Nanobody variants against a Pedobacter cold-shock domain protein

The site on this CSD domain-containing protein from Pedobacter poses a problem of mixed chemistry. Three phenylalanines on its strands and a tryptophan in a loop lie among charged and polar side chains, so a binder has to cover aromatic rings while accommodating the polar groups beside them.

Target sequence: MPRGTVKWYNPSRGFGFICPEDGTEFVFADCEKVVGHQKELKEGIEVDYQVLNLKNGKQAVEIKMLNRN

Starting nanobody (VHH): QVQLVESGGGLVQPGGSLRLSCVASGFSFSTNKNVYMGWFRQAPGKEREGLSLIDIDTGAVTSYSDSVKGRFTISRDNAKNTVYLQMNSLKPEDTAVYYCVAVIRIRGSWTLYWGQGTQVTVSS

In silico complex, binder last:
């Protein structure tokens, strides 16, 4: 399952990019693709996601923020 | 319909400067408040690296990639529907294809668009 870190997140606009931990290219992230009711992301947070390969680039879907304790 | 066309690439010596331009068509900077634009690059044998984004409405700029911070500056000219990348103090490591990107909100969803790229080669 792909995992990465959120970069350039704009909370007022609801988008950012995911920097994959395996070093592959950034994946576009719309907060509307976050699983569940909480349609939000945070700069620097780790996420699990799936990749949708479109003609205009990769997009993240089924994005899940990872909790750490 | 949305098209991004980069220009200004070429061959330059280390320590030199170049200014890239990206002209957008299919939407207007001056009337659309839901546009971000920016620059990515892809060096030979590497994945695309994000450099920075600019909010076309406000002019606010994200952090720059550490590899270019202090040397590259993004800007826009809304009257010309154009985004620029000023590249100073160029190094051989900056050799790459530079891509313009646009992030536009359409019907409640953000959509990503890429230009075709322009080659920058930094070599003695």
């Amino acid at each position: 399952m792909p995992r990465g870190t959120v970069k350039w997140y704009n909370p007022s606009r609801g988008f950012g990019f995911i920097c994959p931990e395996d070093g592959t290219e950034f994946v576009f992230a719309d907060c509307e693709k976050v699983v569940g009711h909480q349609k939000e992301l945070k700069e620097g947070i780790e996420v699990d996601y799936q990749v949708l390969n479109l003609k205009n680039g990769k997009q993240a879907v089924e994005i899940k923020m990872l909790n750490r304790n | 319909q949305v098209q991004l066309v980069e220009s200004g690439g070429g061959l330059v010596q280390p320590g030199g400067s170049l200014r890239l331009s990206c002209v957008a068509s299919g939407f207007s900077f001056s009337t659309n408040k839901n546009v971000y634009m920016g620059w990515f690059r892809q060096a030979p044998g590497k994945e695309r690296e994000g450099l920075s984004l600019i909010d076309i409405d406000t002019g606010a700029v994200t952090s720059y990639s550490d590899s270019v911070k202090g040397r590259f500056t993004i800007s826009r000219d809304n009257a010309k529907n154009t985004v620029y990348l000023q590249m100073n103090s160029l190094k051989p490591e900056d050799t790459a294809v530079y891509y313009c990107v646009a992030v536009i909100r359409i019907r409640g969803s953000w959509t990503l668009y890429w230009g075709q790229g322009t080659q920058v080669t930094v070599s003695s």

All structures and effects on binding described here are a model's predictions, plausible but unmeasured. Numbering runs sequentially along each chain and follows no antibody scheme. Residues belong to the binder unless identified as the target's.

In the starting design, Phe40, Leu53 and Thr62 lie against target Trp8, while Val103 and Trp110 of CDR3 cover target Phe15 and Phe28. Target Arg13 forms hydrogen bonds with CDR1 and a salt bridge with Asp55 of CDR2. Each round mutates the working design, the best variant so far, and is compared with it.

Round 1. N34Y with L53Y ranks level with the starting design, which is kept. In CDR1, Tyr34 rests against target Arg13 without the hydrogen bond that Asn34 makes. In CDR2, Tyr53 meets target Trp8 and Phe17 as leucine does. The Asp55 salt bridge and the hydrogen bonds from Tyr36 to target Asn10 and from the Ser63 backbone to target Trp8 also disappear, with no evident net cost.

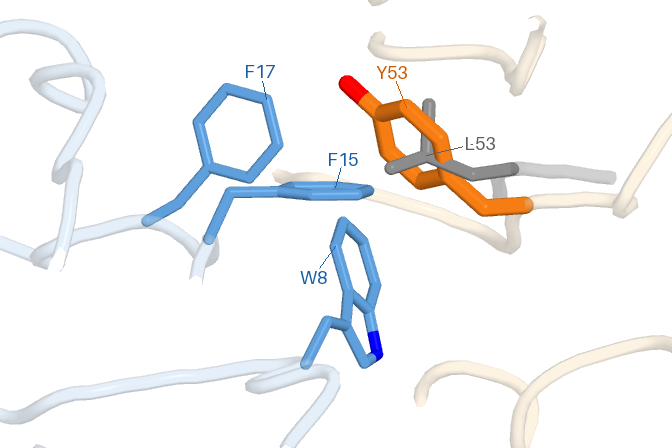
L53Y beside target Trp8, Phe15 and Phe17, with the old side chain in gray, the new one in orange and target residues in blue. In every panel, a dashed line is a polar contact in that particular model; the description keeps to bonds found in a majority of the models.

Round 2. Y36I with L53Y is neither favored nor disfavored by the calculation, and neither mutation is retained. Ile36 in CDR1 stays against target Arg13 and Phe15 but, lacking a hydroxyl, gives up the hydrogen bonds to target Asn10 and Arg13. Tyr53 again keeps leucine's partners. Target Trp8 gains a hydrogen bond with Ser63 and loses contact with Phe40.

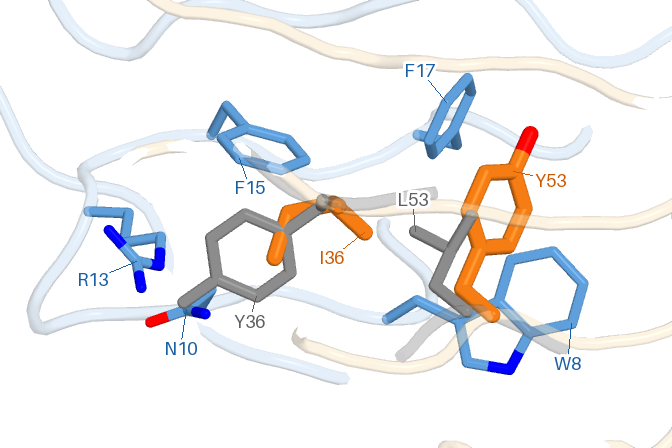
Y36I and L53Y with target Trp8, Asn10, Arg13, Phe15 and Phe17.

Round 3. Pairing K33I with T62S leaves the ranking about the same, so the working design stands. Position 33 in CDR1 loses its backbone hydrogen bond to target Arg13. Ser62 in CDR2 remains against target Trp8, which suggests that threonine's methyl group is dispensable for this contact.

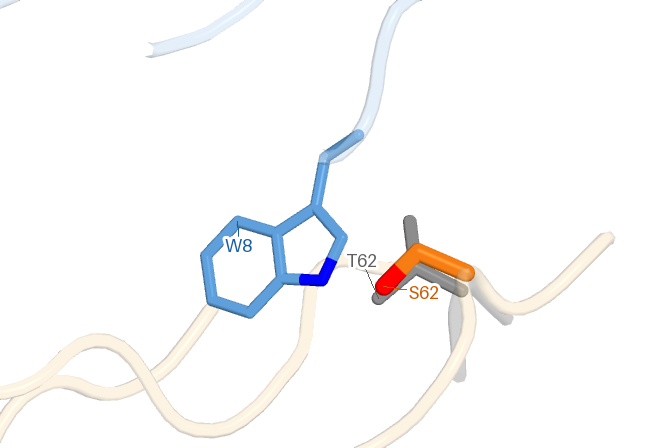
T62S next to target Trp8.

Round 4. L53F alone scores on a par with the working design and is set aside. Like leucine, phenylalanine contacts target Trp8 and Phe17, while Tyr36 loses its hold on target Arg13. An aromatic ring at position 53 appears to offer no net advantage, even facing aromatic partners.

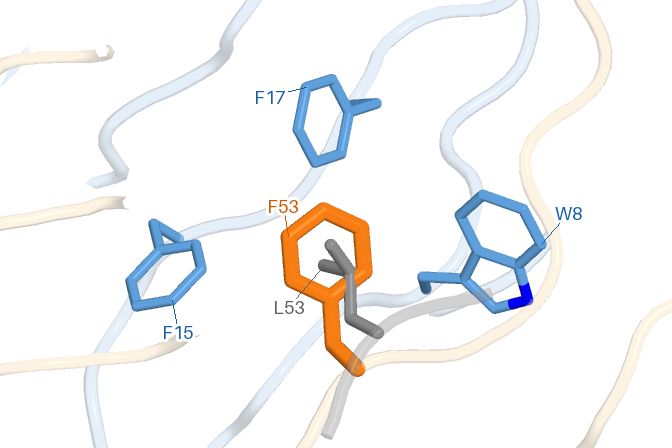
L53F with target Trp8, Phe15 and Phe17.

Round 5. I56T with V103I ranks better and becomes the working design. Binder position 56 in CDR2 has no persistent contact with the target before or after. In CDR3, Ile103 keeps valine's contacts with target Phe15 and Phe28 and also reaches target Phe17, although Phe40 parts from target Phe26. The extra carbon plausibly fills space over the phenylalanines, but this round cannot separate the two mutations.

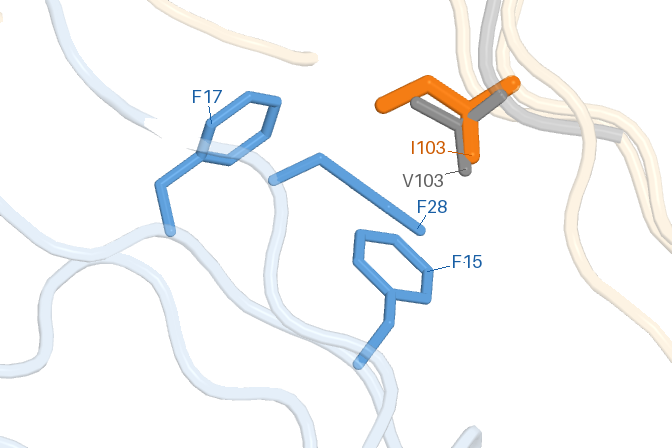
V103I with target Phe15, Phe17 and Phe28.

Round 6. D55E is disfavored by the calculation, and Asp55 stays. Both acids form a salt bridge with target Arg13, so the contacts do not explain the difference. Glutamate's longer, more flexible side chain may be costlier to hold in place.

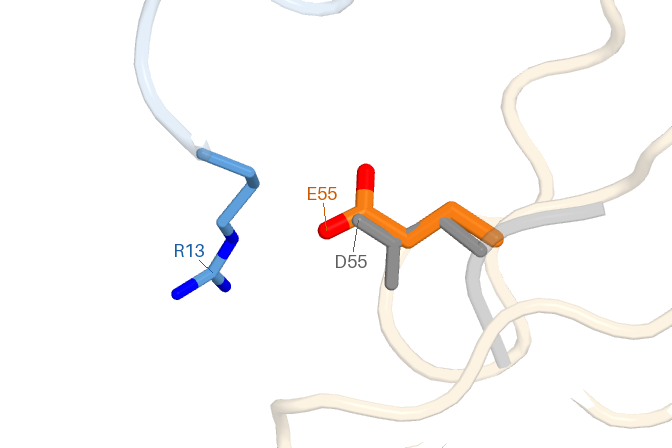
D55E beside target Arg13.

Round 7. Y36E with L112I makes no appreciable difference to the ranking and is not carried forward. Glu36 forms a salt bridge with target Arg13 but gives up tyrosine's contacts with target Asn10 and Phe15. Ile112 in CDR3 still covers target Phe17 and Phe28, without the backbone hydrogen bond to target Asn56. Trp110 gains contact with target Asp30, while Thr62 and Ser63 release target Trp8. These gains and losses may offset one another.

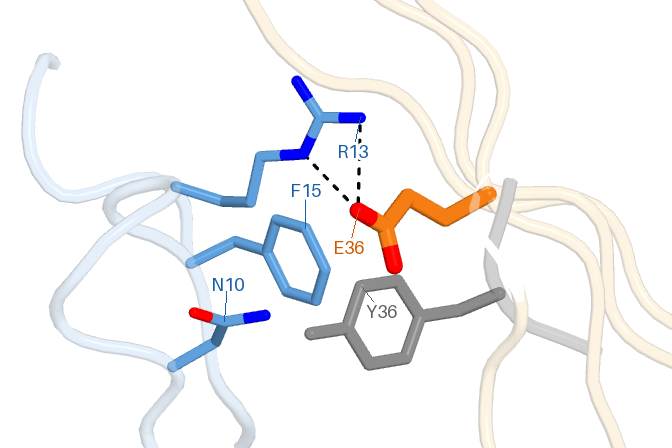
Y36E with target Asn10, Arg13 and Phe15.

Round 8. D55Q scores below the working design and is dropped. The neutral amide cannot form aspartate's salt bridge and only grazes target Arg13. Taken with D55E, this suggests that both charge and short length matter at position 55.

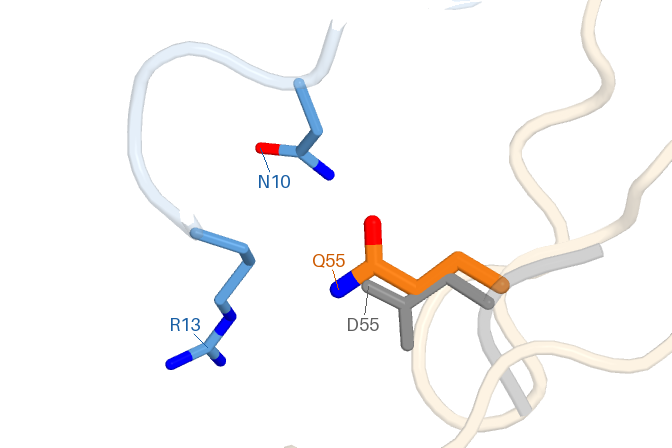
D55Q near target Asn10 and Arg13.

Round 9. R105K with L112E, both in CDR3, ranks worse and is discarded. In the working design, Arg105 is in marginal contact with target Arg13, whereas Leu112 covers target Phe17 and Phe28 and bonds through its backbone to target Asn56. The variant cannot be placed reliably, so its contacts are unknown. A carboxylate against nonpolar rings is a likely liability, though R105K may contribute.

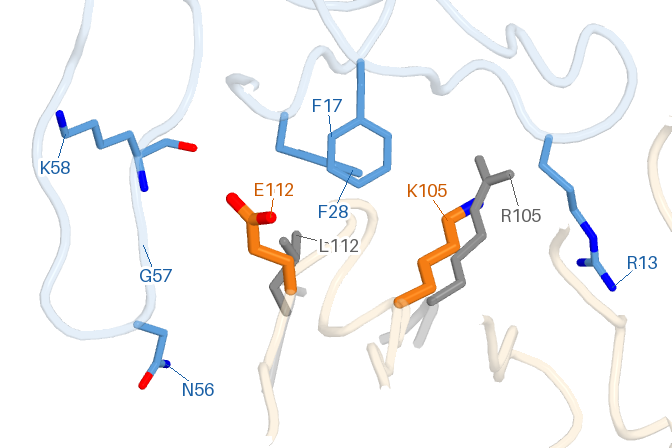
L112E and R105K with target residues including Arg13, Phe17, Phe28 and Asn56.

Round 10. T62V is disfavored, so Thr62 remains. Valine has nearly the shape of threonine, with a methyl in place of the hydroxyl, yet it leaves target Trp8 and merely brushes target Asn10. The neighboring Ser63 backbone also loses its hydrogen bond to that tryptophan. Since serine preserves these contacts in round 3, the hydroxyl may help position this segment.

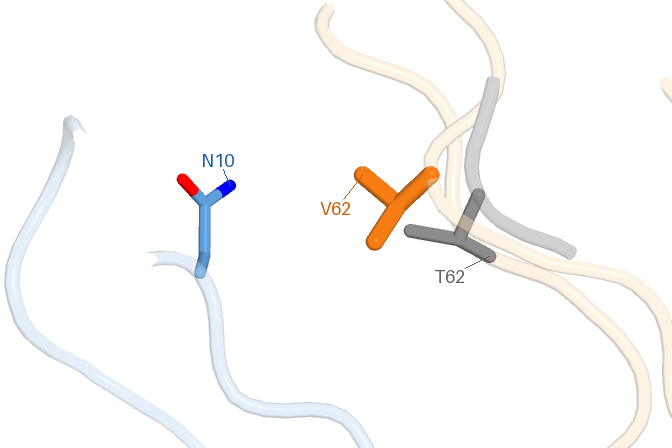
T62V near target Asn10, with the old binder laid onto the new pose.

Round 11. L53I scores above the working design and is adopted. Isoleucine, which branches closer to the backbone, keeps the contact with target Trp8 but loses that with target Phe17. The salt bridge between Asp55 and target Arg13 also goes. These losses do not account for the improvement.

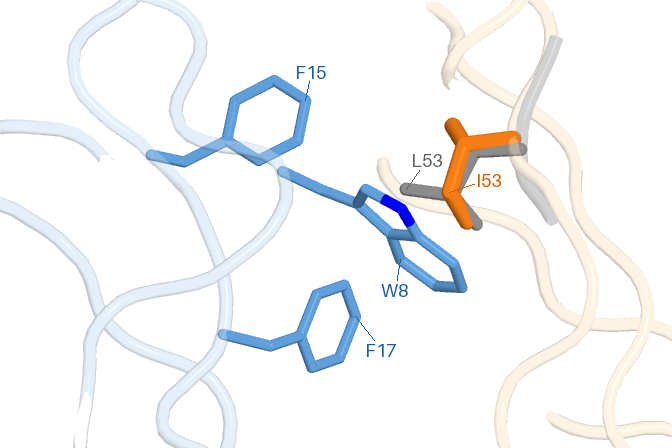
L53I with target Trp8, Phe15 and Phe17.

Round 12. With K33F the design ranks worse, and Lys33 is kept. The hydrogen bond to target Arg13 comes from the binder's backbone and survives the mutation, leaving the result unexplained by the contacts.

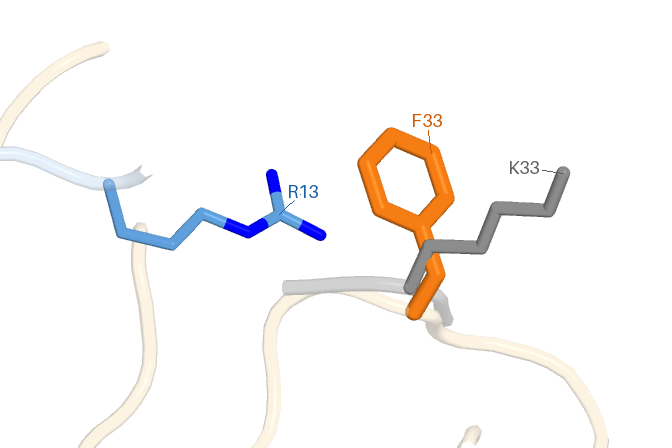
K33F beside target Arg13.

Round 13. T62L scores below the working design and is not retained. Like valine, leucine loses the contact with target Trp8 and only skims target Asn10, and the Ser63 backbone hydrogen bond is again absent. The same pattern from nonpolar residues of different size supports a preference for a small hydroxyl-bearing side chain.

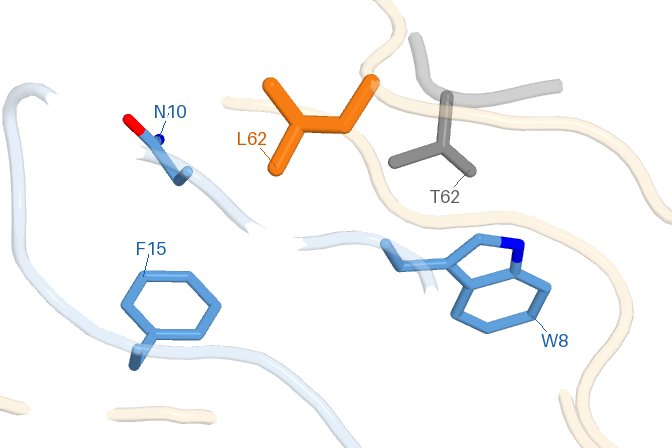
T62L with target Trp8, Asn10 and Phe15.

Round 14. W110I is strongly disfavored by the calculation and is rejected. Trp110 spreads across target Arg13, Phe15 and Phe28 and hydrogen-bonds to the arginine's backbone. With isoleucine, no dependable arrangement of the complex emerges. This side chain offers neither the broad indole face nor its NH donor, and either loss could matter.

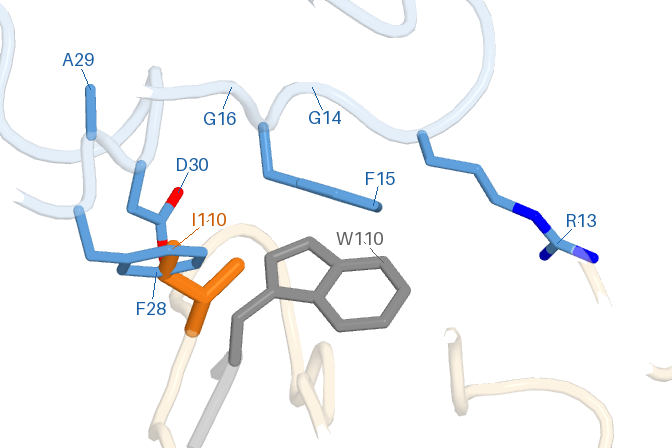
W110I with target residues including Arg13, Phe15, Phe28 and Asp30, the variant laid onto the earlier design's pose.

Round 15. Y36V with T111Q is favored, and both mutations enter the working design. Val36 keeps only target Phe15 among tyrosine's partners, while Gln111 in CDR3 makes a hydrogen bond to target Asn56 where threonine has no lasting contact. The binder shifts: Asp55 regains its salt bridge, Tyr64 meets target Trp8, and the Trp110 backbone bonds to target Asp30. Meanwhile Ile53 leaves target Trp8, and Glu47 no longer rests on target Thr24 and Glu25. The gain cannot be assigned to either mutation alone.

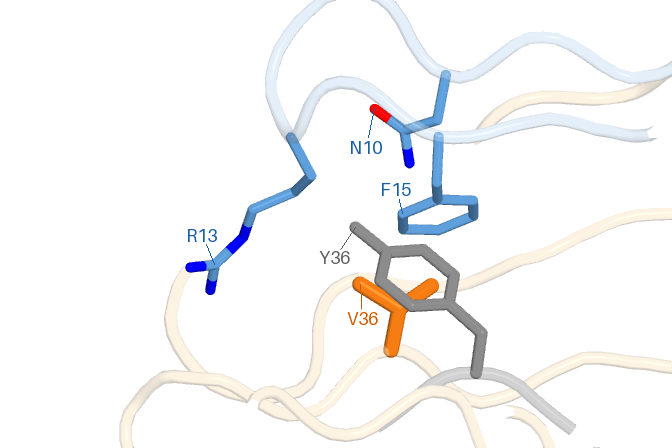
Y36V with target Asn10, Arg13 and Phe15.

Round 16. W110Y with Y113E ranks far worse, leaving the working design unchanged. Tyr110 lies against target Phe28 and Gln59 but lacks tryptophan's hydrogen bonds and its contacts with target Arg13, Phe15 and Asp30. Glu113, also in CDR3, loses tyrosine's contact with target Asn56. The pose moves, rearranging the packing around target Trp8 and Phe17 and breaking the bond from Asn34 to target Arg13. Round 14 makes the missing tryptophan a probable cause, although Y113E may share responsibility.

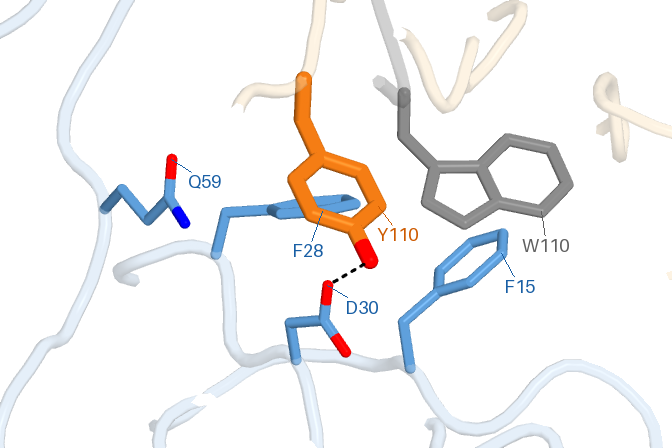
W110Y with target Phe15, Phe28, Asp30 and Gln59, the old binder laid onto the new pose.

Round 17. I53L ranks better and is carried forward, reversing round 11. In the working design Ile53 lies against target Asn10, whereas leucine reaches target Trp8 and Phe17. Thr62 replaces Tyr64 against that tryptophan, Glu47 returns to target Thr24 and Glu25, and Trp110 loses target Asp30. The preferred isomer seems to depend on its surroundings, which round 15 has altered.

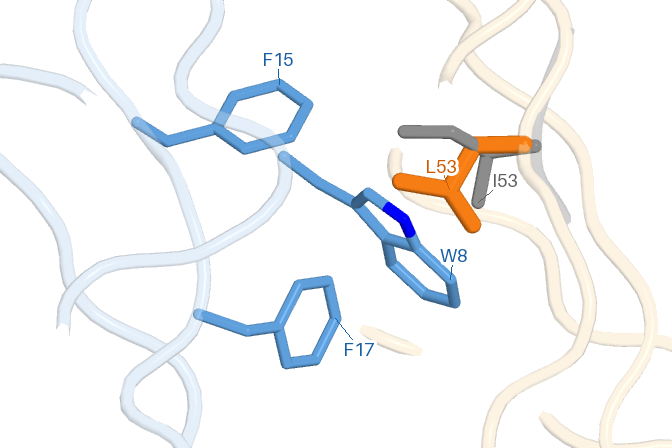
I53L with target Trp8, Phe15 and Phe17, the old binder laid onto the new pose.

Round 18. I103V scores below the working design, so Ile103 stays. Valine still touches target Phe15 and Phe28, but both it and Leu112 lose target Phe17. This single reversal isolates position 103 and supports the inference that isoleucine's added reach contributes to the gain in round 5.

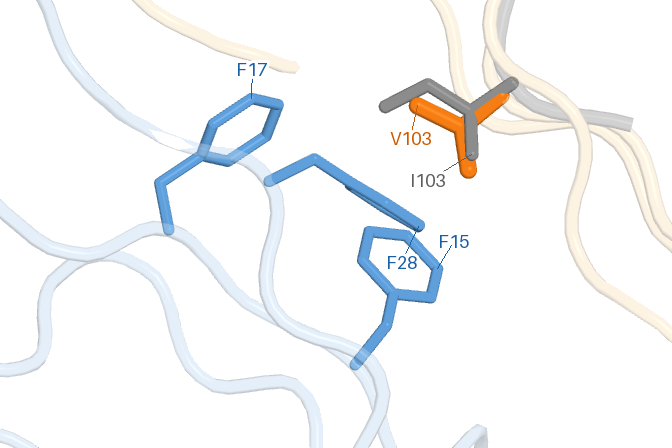
I103V with target Phe15, Phe17 and Phe28.

The best design overall comes from round 17 and differs from the start by Y36V, I56T, V103I and T111Q. It ranks far better than the starting design, and its interface is predicted with confidence.

Final sequence: QVQLVESGGGLVQPGGSLRLSCVASGFSFSTNKNVVMGWFRQAPGKEREGLSLIDTDTGAVTSYSDSVKGRFTISRDNAKNTVYLQMNSLKPEDTAVYYCVAIIRIRGSWQLYWGQGTQVTVSS

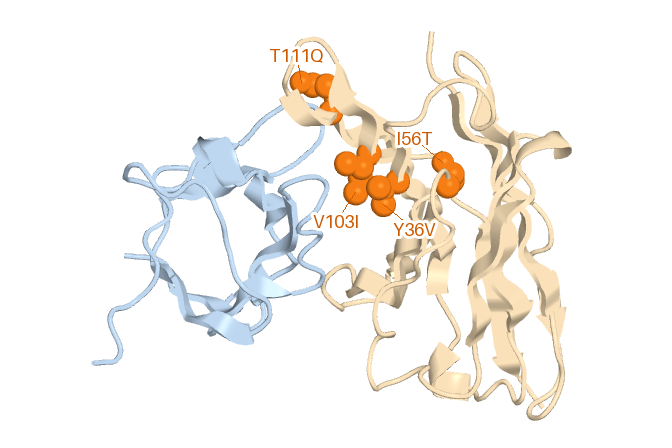
The whole final complex, with the target in pale blue, the binder in pale orange and the side chains that differ from the start as orange spheres.

The predictions favor a binder that covers this target's aromatic patch with closely fitted nonpolar side chains. Tryptophan at 110 spans target Arg13, Phe15 and Phe28, and both variants lacking it fall furthest. Isoleucine at 103 reaches all three phenylalanines, with Leu112 alongside. Phe40 and Leu53 cover target Trp8 and Phe17. At 53 an aliphatic residue is sufficient, and the choice between leucine and isoleucine depends on the rest of the design.

Around the patch, the predictions favor a short acid at 55 facing target Arg13 and a small hydroxyl-bearing residue at 62, beside the Ser63 backbone bond to target Trp8. Further polar contacts join Lys33 and Asn34 to target Arg13, Arg48 to target Glu25, and Leu112 and Trp114 to target Asn56. Position 36 accepts varied side chains in the pairs examined, with valine favored in combination with Gln111. The changes to avoid are replacing Trp110, shortening Ile103, lengthening or neutralizing Asp55, making position 62 nonpolar, placing phenylalanine at 33 and, less certainly, introducing an acid at 112.